Q: The target is a YCII-related domain-containing protein from Actinomycetes: MRYCLLMHYQEGTEVGLTEEDMAPAMAAFQQYADDLSAAGVLIDTEVLESVVATTTVTAHSGTPEIQDGPFADTKEKLGGIFVIEVDNLDEALKWAQRNPANGWGWIEIRPVARTYAADRGWYNP

The starting binder is a nanobody: QLQLVESGGGLVQAGGSMRLSCAASRNIYLYEVGWHRQAPGKQRELVAKITPISTYYADSVKGRFTISRDNTKNTVYLQMNSLKVEDTAVYYCAATVYGGTEEYWGQGTQVTVSS

Folding the sequences together gives this model.
Amino acid sequence: MRYCLLMHYQEGTEVGLTEEDMAPAMAAFQQYADDLSAAGVLIDTEVLESVVATTTVTAHSGTPEIQDGPFADTKEKLGGIFVIEVDNLDEALKWAQRNPANGWGWIEIRPVARTYAADRGWYNP
Amino acid sequence: QLQLVESGGGLVQAGGSMRLSCAASRNIYLYEVGWHRQAPGKQRELVAKITPISTYYADSVKGRFTISRDNTKNTVYLQMNSLKVEDTAVYYCAATVYGGTEEYWGQGTQVTVSS
């Protein structure tokens, strides 16, 4: 089964962290990603830019609109994602509990309903 | 290189209060910071731990000890109230990143509780 591990935390720039201050956490994420890859369960991972870099697009008002920033203003932001392939939720929980972002944030585990491949279209993973 | 320096230890009478400080050489926001203690002839034990989102206390100190943090001073505190003779130990500050492999330790500060 495929799961998204969604990392939510207060952004380092909002709490005054420098790049040097974040380096130990980046090292822990390197090890975490390497462990997932060595176990053969890592599908993809992305760490996002700050929400300040966000552009939001909608046509909810009836015409296309483009806005600077996120559509929702929250204290904790979506900061990144791990996509993993494991047998069940119990296995996904074990990996989520090892995620370094537990130290200053929350890990949301969401099962993947559908995924896309160019040669298959949409399918159940 | 993260450096940790403990201070605030000394002699105190049973029932008294004391505040320990752990000063860090750089920002420790992303670290788990813990106070450990080692009494003579005993193993080192975790007493309290703080992260940006949580605190932990050993059962032996719950309700008596409070861990806190001042990020502007890169300092973690242990407020110790209702002190008992059995709280006598060397108290160490330690820091690690959750899921990381490196641990940083201070040199320790002696706390002696007299009856």

Where do they meet?

A: With each chain numbered sequentially, not by an antibody scheme, the binder's CDR1 loop lies against target Val15, Leu17 and the helical Glu20 to Met22. CDR2 covers target Trp104 to Trp106, while CDR3 meets target Pro24 and the stretch around Pro100. All structures and binding effects here are computed estimates that still need experimental confirmation.

Q: The first candidate swaps binder Asn27→Ile and Tyr98→Thr. Asn27 touches target Asp21; Tyr98 hydrogen-bonds to the target's Gln97 backbone and contacts Asn99, Pro100, Asn102 and Gly103. Would that be expected to raise or lower binding?

A: Lower it, most likely. No reliable bound arrangement emerges, so contacts cannot explain the loss.

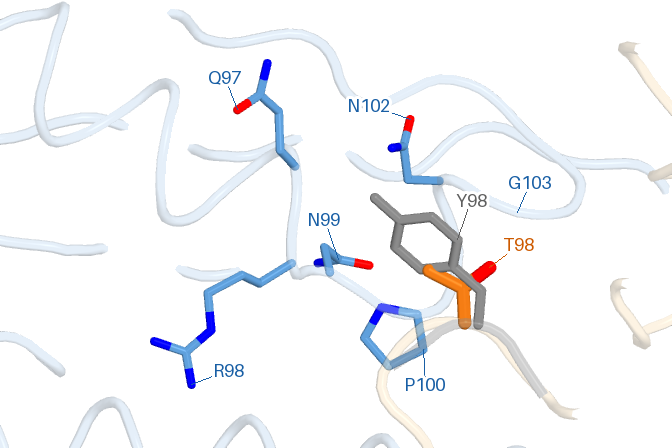
Tyr98→Thr near target Gln97 and Pro100, with the old side chain gray, the new one orange and target residues blue. Here and below, any dashes link polar atoms that lie close in one sampled model; the discussion ignores those that don't recur across predictions.

Q: Binder Tyr29 rests against target Val15 and Leu17, and binder Val97 against target Pro24. Is the predicted effect of Tyr29→Met with Val97→Phe positive, negative or null?

A: Strongly negative. The binder's placement becomes uncertain, and neither swap can be singled out.

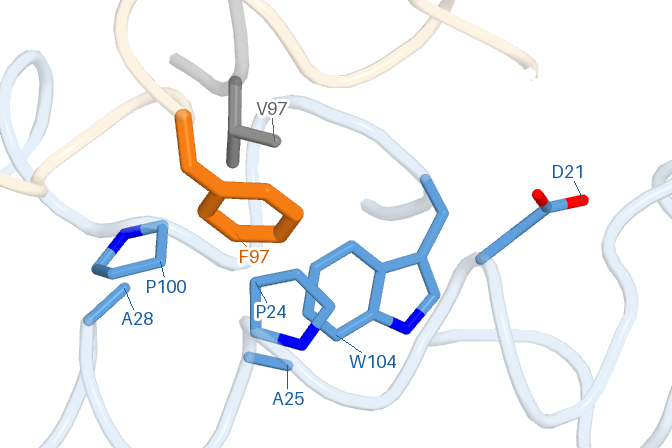
Val97→Phe near target Pro24, Ala25 and Ala28.

Q: Back at the binder residues facing target Asp21 and the Pro100 stretch, would Asn27→Phe with Tyr98→Asn be a gain or a loss?

A: A predicted loss, again without a trustworthy structure to interpret. The starting sequence remains the working design.

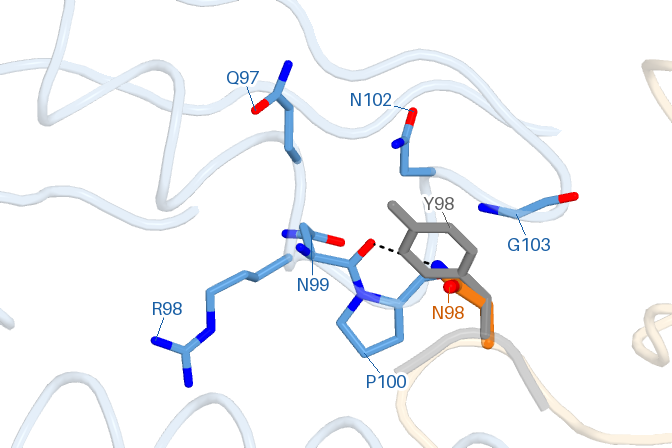
Tyr98→Asn near target Gln97, Pro100 and Asn102.

Q: Binder Pro52 touches target Trp104. What happens to affinity with Pro52→Ser plus Tyr98→Val, which replaces the tyrosine bonded to target Gln97?

A: Predicted affinity rises, and both swaps enter the working design. Ser52 keeps the Trp104 contact and forms a backbone-to-backbone hydrogen bond with target Gly103. Val98 gives up the Gln97 bond and sits against target Pro100, Gly103 and Trp104. Binder Asn27 also gains bonds to the target's Val15 and Gly16 backbone. Unlike proline, serine has a backbone NH to donate, which may help, though the swaps are not separated.

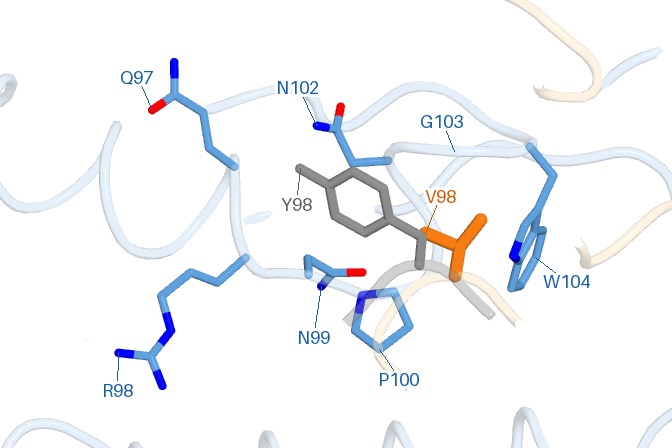
Tyr98→Val near target Pro100, Gly103 and Trp104.

Q: Binder Leu30 contacts target Leu17, Met22 and Trp104, while binder Gly99 only grazes target Ala28. With Leu30→Val and Gly99→Tyr, does the binder hold on any differently?

A: Yes, it is predicted to hold on better, and both swaps are kept. Val30 meets target Met22, Ala25 and Trp104. Tyr99 reaches target Gln31, Tyr32, Arg98 and Pro100 and hydrogen-bonds to Asp35. Binder Asn27 trades its backbone bonds for contact with target Asp21, and binder Tyr31 picks up target Pro24. The new ring plausibly fills space that glycine leaves empty, and the smaller valine may contribute too.

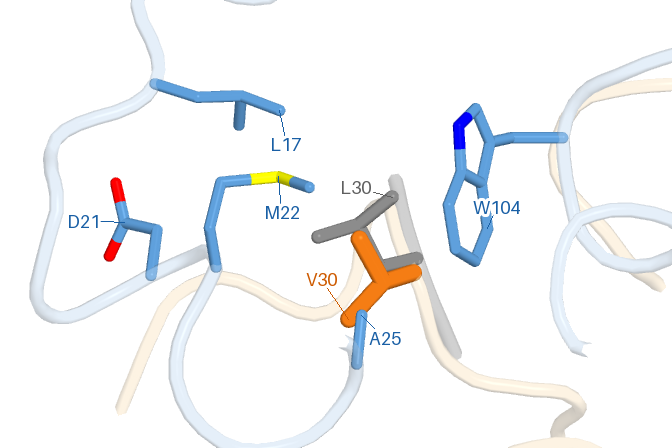
Leu30→Val near target Leu17, Met22, Ala25 and Trp104.

Q: Binder Arg26 now forms a salt bridge with target Glu20, and binder Ser52 bonds to target Gly103. What are Arg26→Tyr and Ser52→Thr likely to do to binding?

A: Likely nothing much, so the working design stays. Tyr26 only brushes Glu20, while Thr52 preserves serine's contacts, as suits a bond made through the backbone. The salt bridge may be dispensable, unless the swaps offset each other.

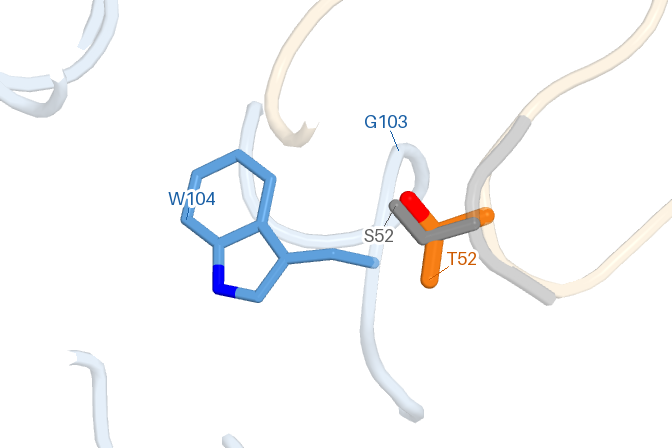
Ser52→Thr beside target Gly103 and Trp104.

Q: Binder Val30 sits among target Met22, Ala25 and Trp104, and binder Ile53 spans target Trp104, Gly105 and Trp106. Should Val30→Tyr with Ile53→Phe raise or lower binding?

A: The prediction is that they lower it sharply. Tyr30 adds target Leu17 and Asp21, while Phe53 loses Gly105. The rings may be too bulky to let the loops settle around Trp104.

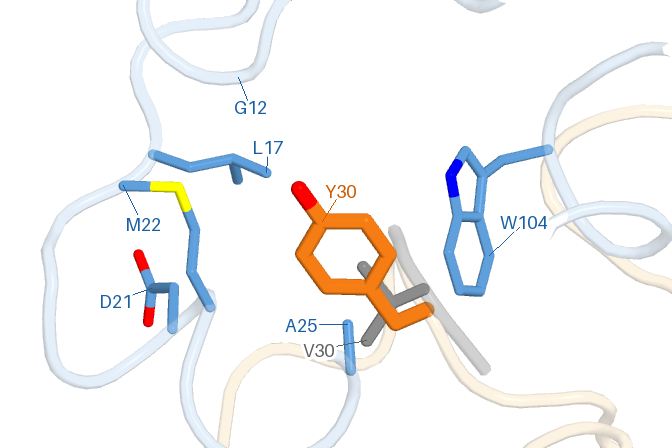
Val30→Tyr near target Leu17, Asp21, Met22 and Trp104.

Q: Binder Tyr31 touches target Pro24, and binder Thr51 touches target Gly103. Is the effect of Tyr31→Phe with Thr51→Ile positive, negative or null?

A: Negative, by a wide computed margin. Both keep their partners, but binder Ser52 and Ile53 lose target Trp104, and Ile53 also loses Gly105, despite new contacts in the other loops. Each swap removes a hydroxyl, and one or both may disturb how CDR2 is seated.

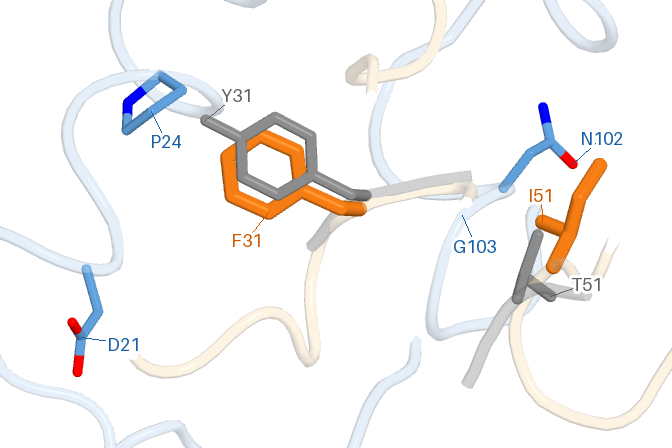
Tyr31→Phe and Thr51→Ile near target Pro24 and Gly103.

Q: Would Val30→Leu with Val97→Ile be a gain or a loss? The first valine touches target Met22, Ala25 and Trp104, the second Pro24.

A: A large predicted loss. Leu30 exchanges target Met22 and Ala25 for Leu17, and Ile97 finds no stable contact. Binder Asn27 regains its backbone bonds, but binder Arg26 loses its salt bridge and Tyr31 leaves target Pro24. The longer side chains may push the binder off this helix.

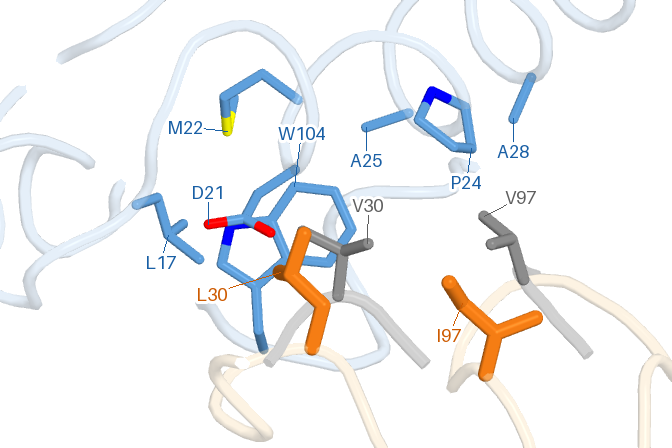
Val30→Leu and Val97→Ile near target Met22, Pro24 and Ala25.

Q: What happens to affinity when Val30→Phe, in that same Met22 patch of the target, comes with Val98→Tyr, where valine now touches only target Pro100?

A: Modelled affinity falls. Phe30 adds target Leu17 and Asp21, and Tyr98 recovers the bond to target Gln97, while binder Arg26 loses its salt bridge. Crowding at position 30 could outweigh the added contacts.

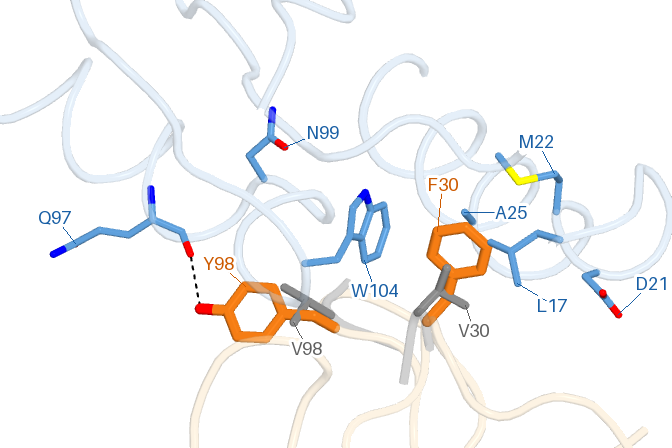
Val30→Phe and Val98→Tyr near target Met22, Gln97 and Trp104.

Q: Binder Asn27 leans on target Asp21, and binder Ser52 on target Gly103 and Trp104. Do Asn27→Arg and Ser52→Phe change the binder's hold?

A: Yes, it is expected to weaken. Arg27 adds target Leu17 and bonds to the backbone of Val15 and Gly16, while Phe52 retains serine's contacts. Those contacts do not explain the decline.

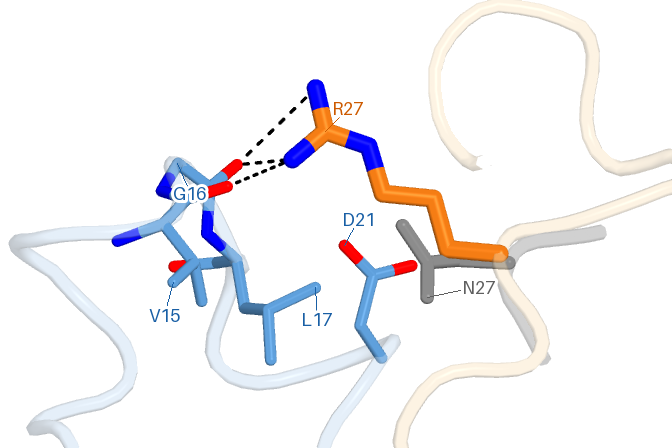
Asn27→Arg near target Val15, Gly16, Leu17 and Asp21.

Q: What are Val30→Met and Thr51→Gln likely to do, given valine's contacts with target Met22, Ala25 and Trp104, and threonine's with Gly103?

A: Greatly diminish predicted binding. Those contacts survive, Met30 adds target Leu17, and binder Asn27 regains its backbone bonds. However, binder Tyr31 loses target Pro24, and binder Ile53 loses target Trp104 and Gly105. The longer side chains seem to fit at their neighbours' expense.

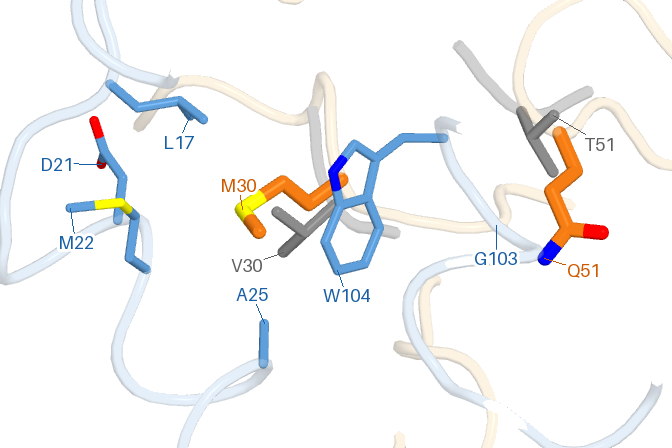
Val30→Met and Thr51→Gln near target Met22, Gly103 and Trp104.

Q: Binder Ser52 meets target Gly103 and Trp104, and binder Tyr99 nestles by target Tyr32 while bonding to Asp35. Would Ser52→Gly with Tyr99→His raise or lower binding?

A: Lower it substantially, by the predictions. Both hydrogen bonds persist, but Gly52 loses Trp104 and His99 no longer packs closely against Asp35. Hydrogen bonds alone may not make up for reduced packing.

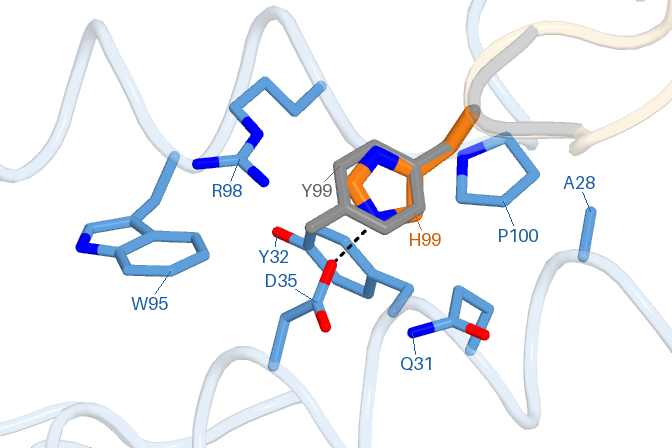
Tyr99→His near target Gln31, Tyr32 and Asp35.

Q: Binder Val98 and Tyr99 both touch target Pro100, and the tyrosine also reaches the target's Asp35 helix. Is the effect of Val98→Tyr with Tyr99→Gly positive, negative or null?

A: Negative, as computed. Tyr98 contacts target Pro100, Asn102 and Gly103, while Gly99 merely skims target Arg98. A tyrosine placed one position earlier apparently cannot replace the contacts with that helix.

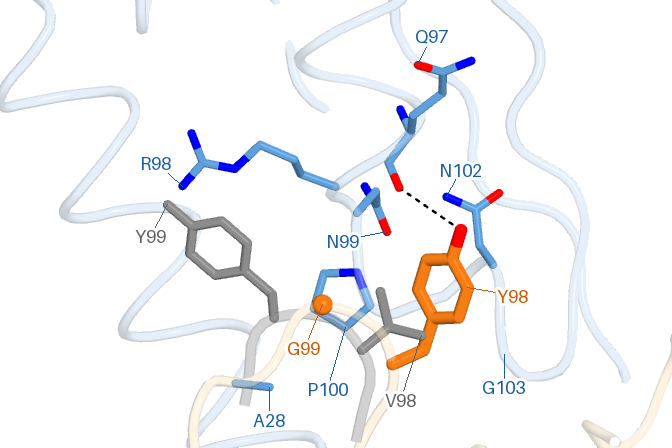
Val98→Tyr and Tyr99→Gly near target Arg98, Pro100 and Asn102.

Q: Would Tyr31→His with Tyr99→Phe be a gain or a loss? One tyrosine rests on target Pro24, and the other bonds to target Asp35.

A: A large predicted loss, with no dependable bound structure. Phenylalanine lacks the hydroxyl for the Asp35 bond, which may matter, but the histidine could also be responsible.

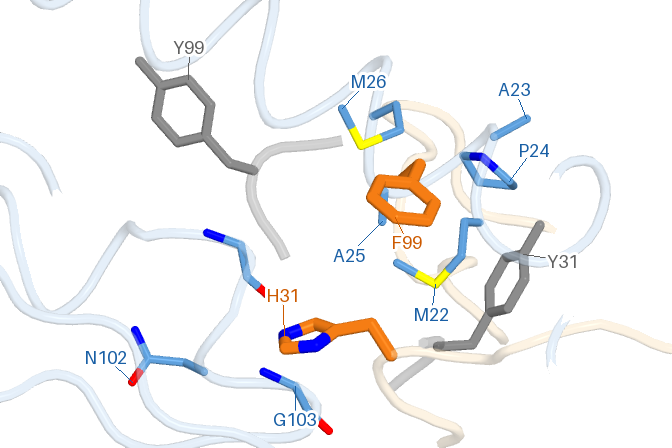
Tyr99→Phe and Tyr31→His laid onto the working design's pose, near target Pro24 and Pro100.

Q: Binder Gly100 just reaches target Ala28, next to binder Tyr99 and its contacts with target Gln31, Tyr32 and Asp35. What happens to affinity with Tyr99→Arg and Gly100→Lys?

A: Predicted affinity falls steeply. Arg99 leaves that helix, touching target Gln97 and Arg98 and bonding to the Gln97 backbone. Lys100 finds no lasting partner. Gains elsewhere, including a bond from binder Thr51 to target Gly103, do not compensate. Losing the ring's packing is a plausible cause, as is adding positive charge near target Arg98.

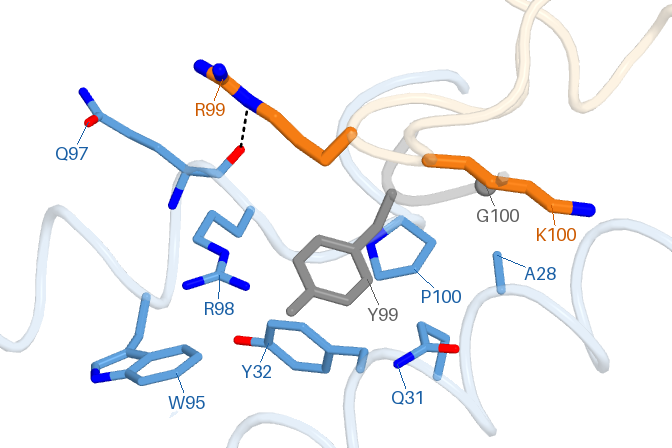
Tyr99→Arg and Gly100→Lys near target Ala28, Gln97 and Arg98.

Q: Which design comes out best overall?

A: The working design carrying Leu30→Val, Pro52→Ser, Tyr98→Val and Gly99→Tyr: QLQLVESGGGLVQAGGSMRLSCAASRNIYVYEVGWHRQAPGKQRELVAKITSISTYYADSVKGRFTISRDNTKNTVYLQMNSLKVEDTAVYYCAATVVYGTEEYWGQGTQVTVSS

It is predicted to bind far better than the start, with moderate confidence in its interface.

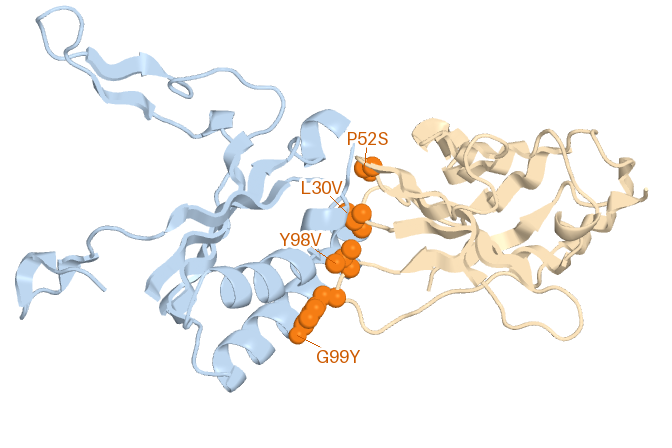
The whole final complex, target pale blue and binder pale orange, with side chains that differ from the start as orange spheres.

Q: What does this target want from a binder?

A: Every candidate pairs two swaps, so preferences at single positions are inferences. The predictions favor tyrosine at binder position 99, with its ring against target Tyr32 and Pro100 and a hydrogen bond to Asp35. They favor compact valines at binder position 30, against target Met22, Ala25 and Trp104, and at binder positions 97 and 98, against target Pro24 and Pro100 respectively. In CDR2, they favor serine or perhaps threonine at 52, bonded through its backbone to target Gly103, with binder Ile53 lying across the target's Trp104 and Trp106.

They also favor keeping binder Tyr29, Tyr31 and Thr51, and avoiding larger side chains at 30, 51 and 97 or any of the tried replacements for Tyr99. A close fit across all three loops appears to matter more than extra contacts at any one residue.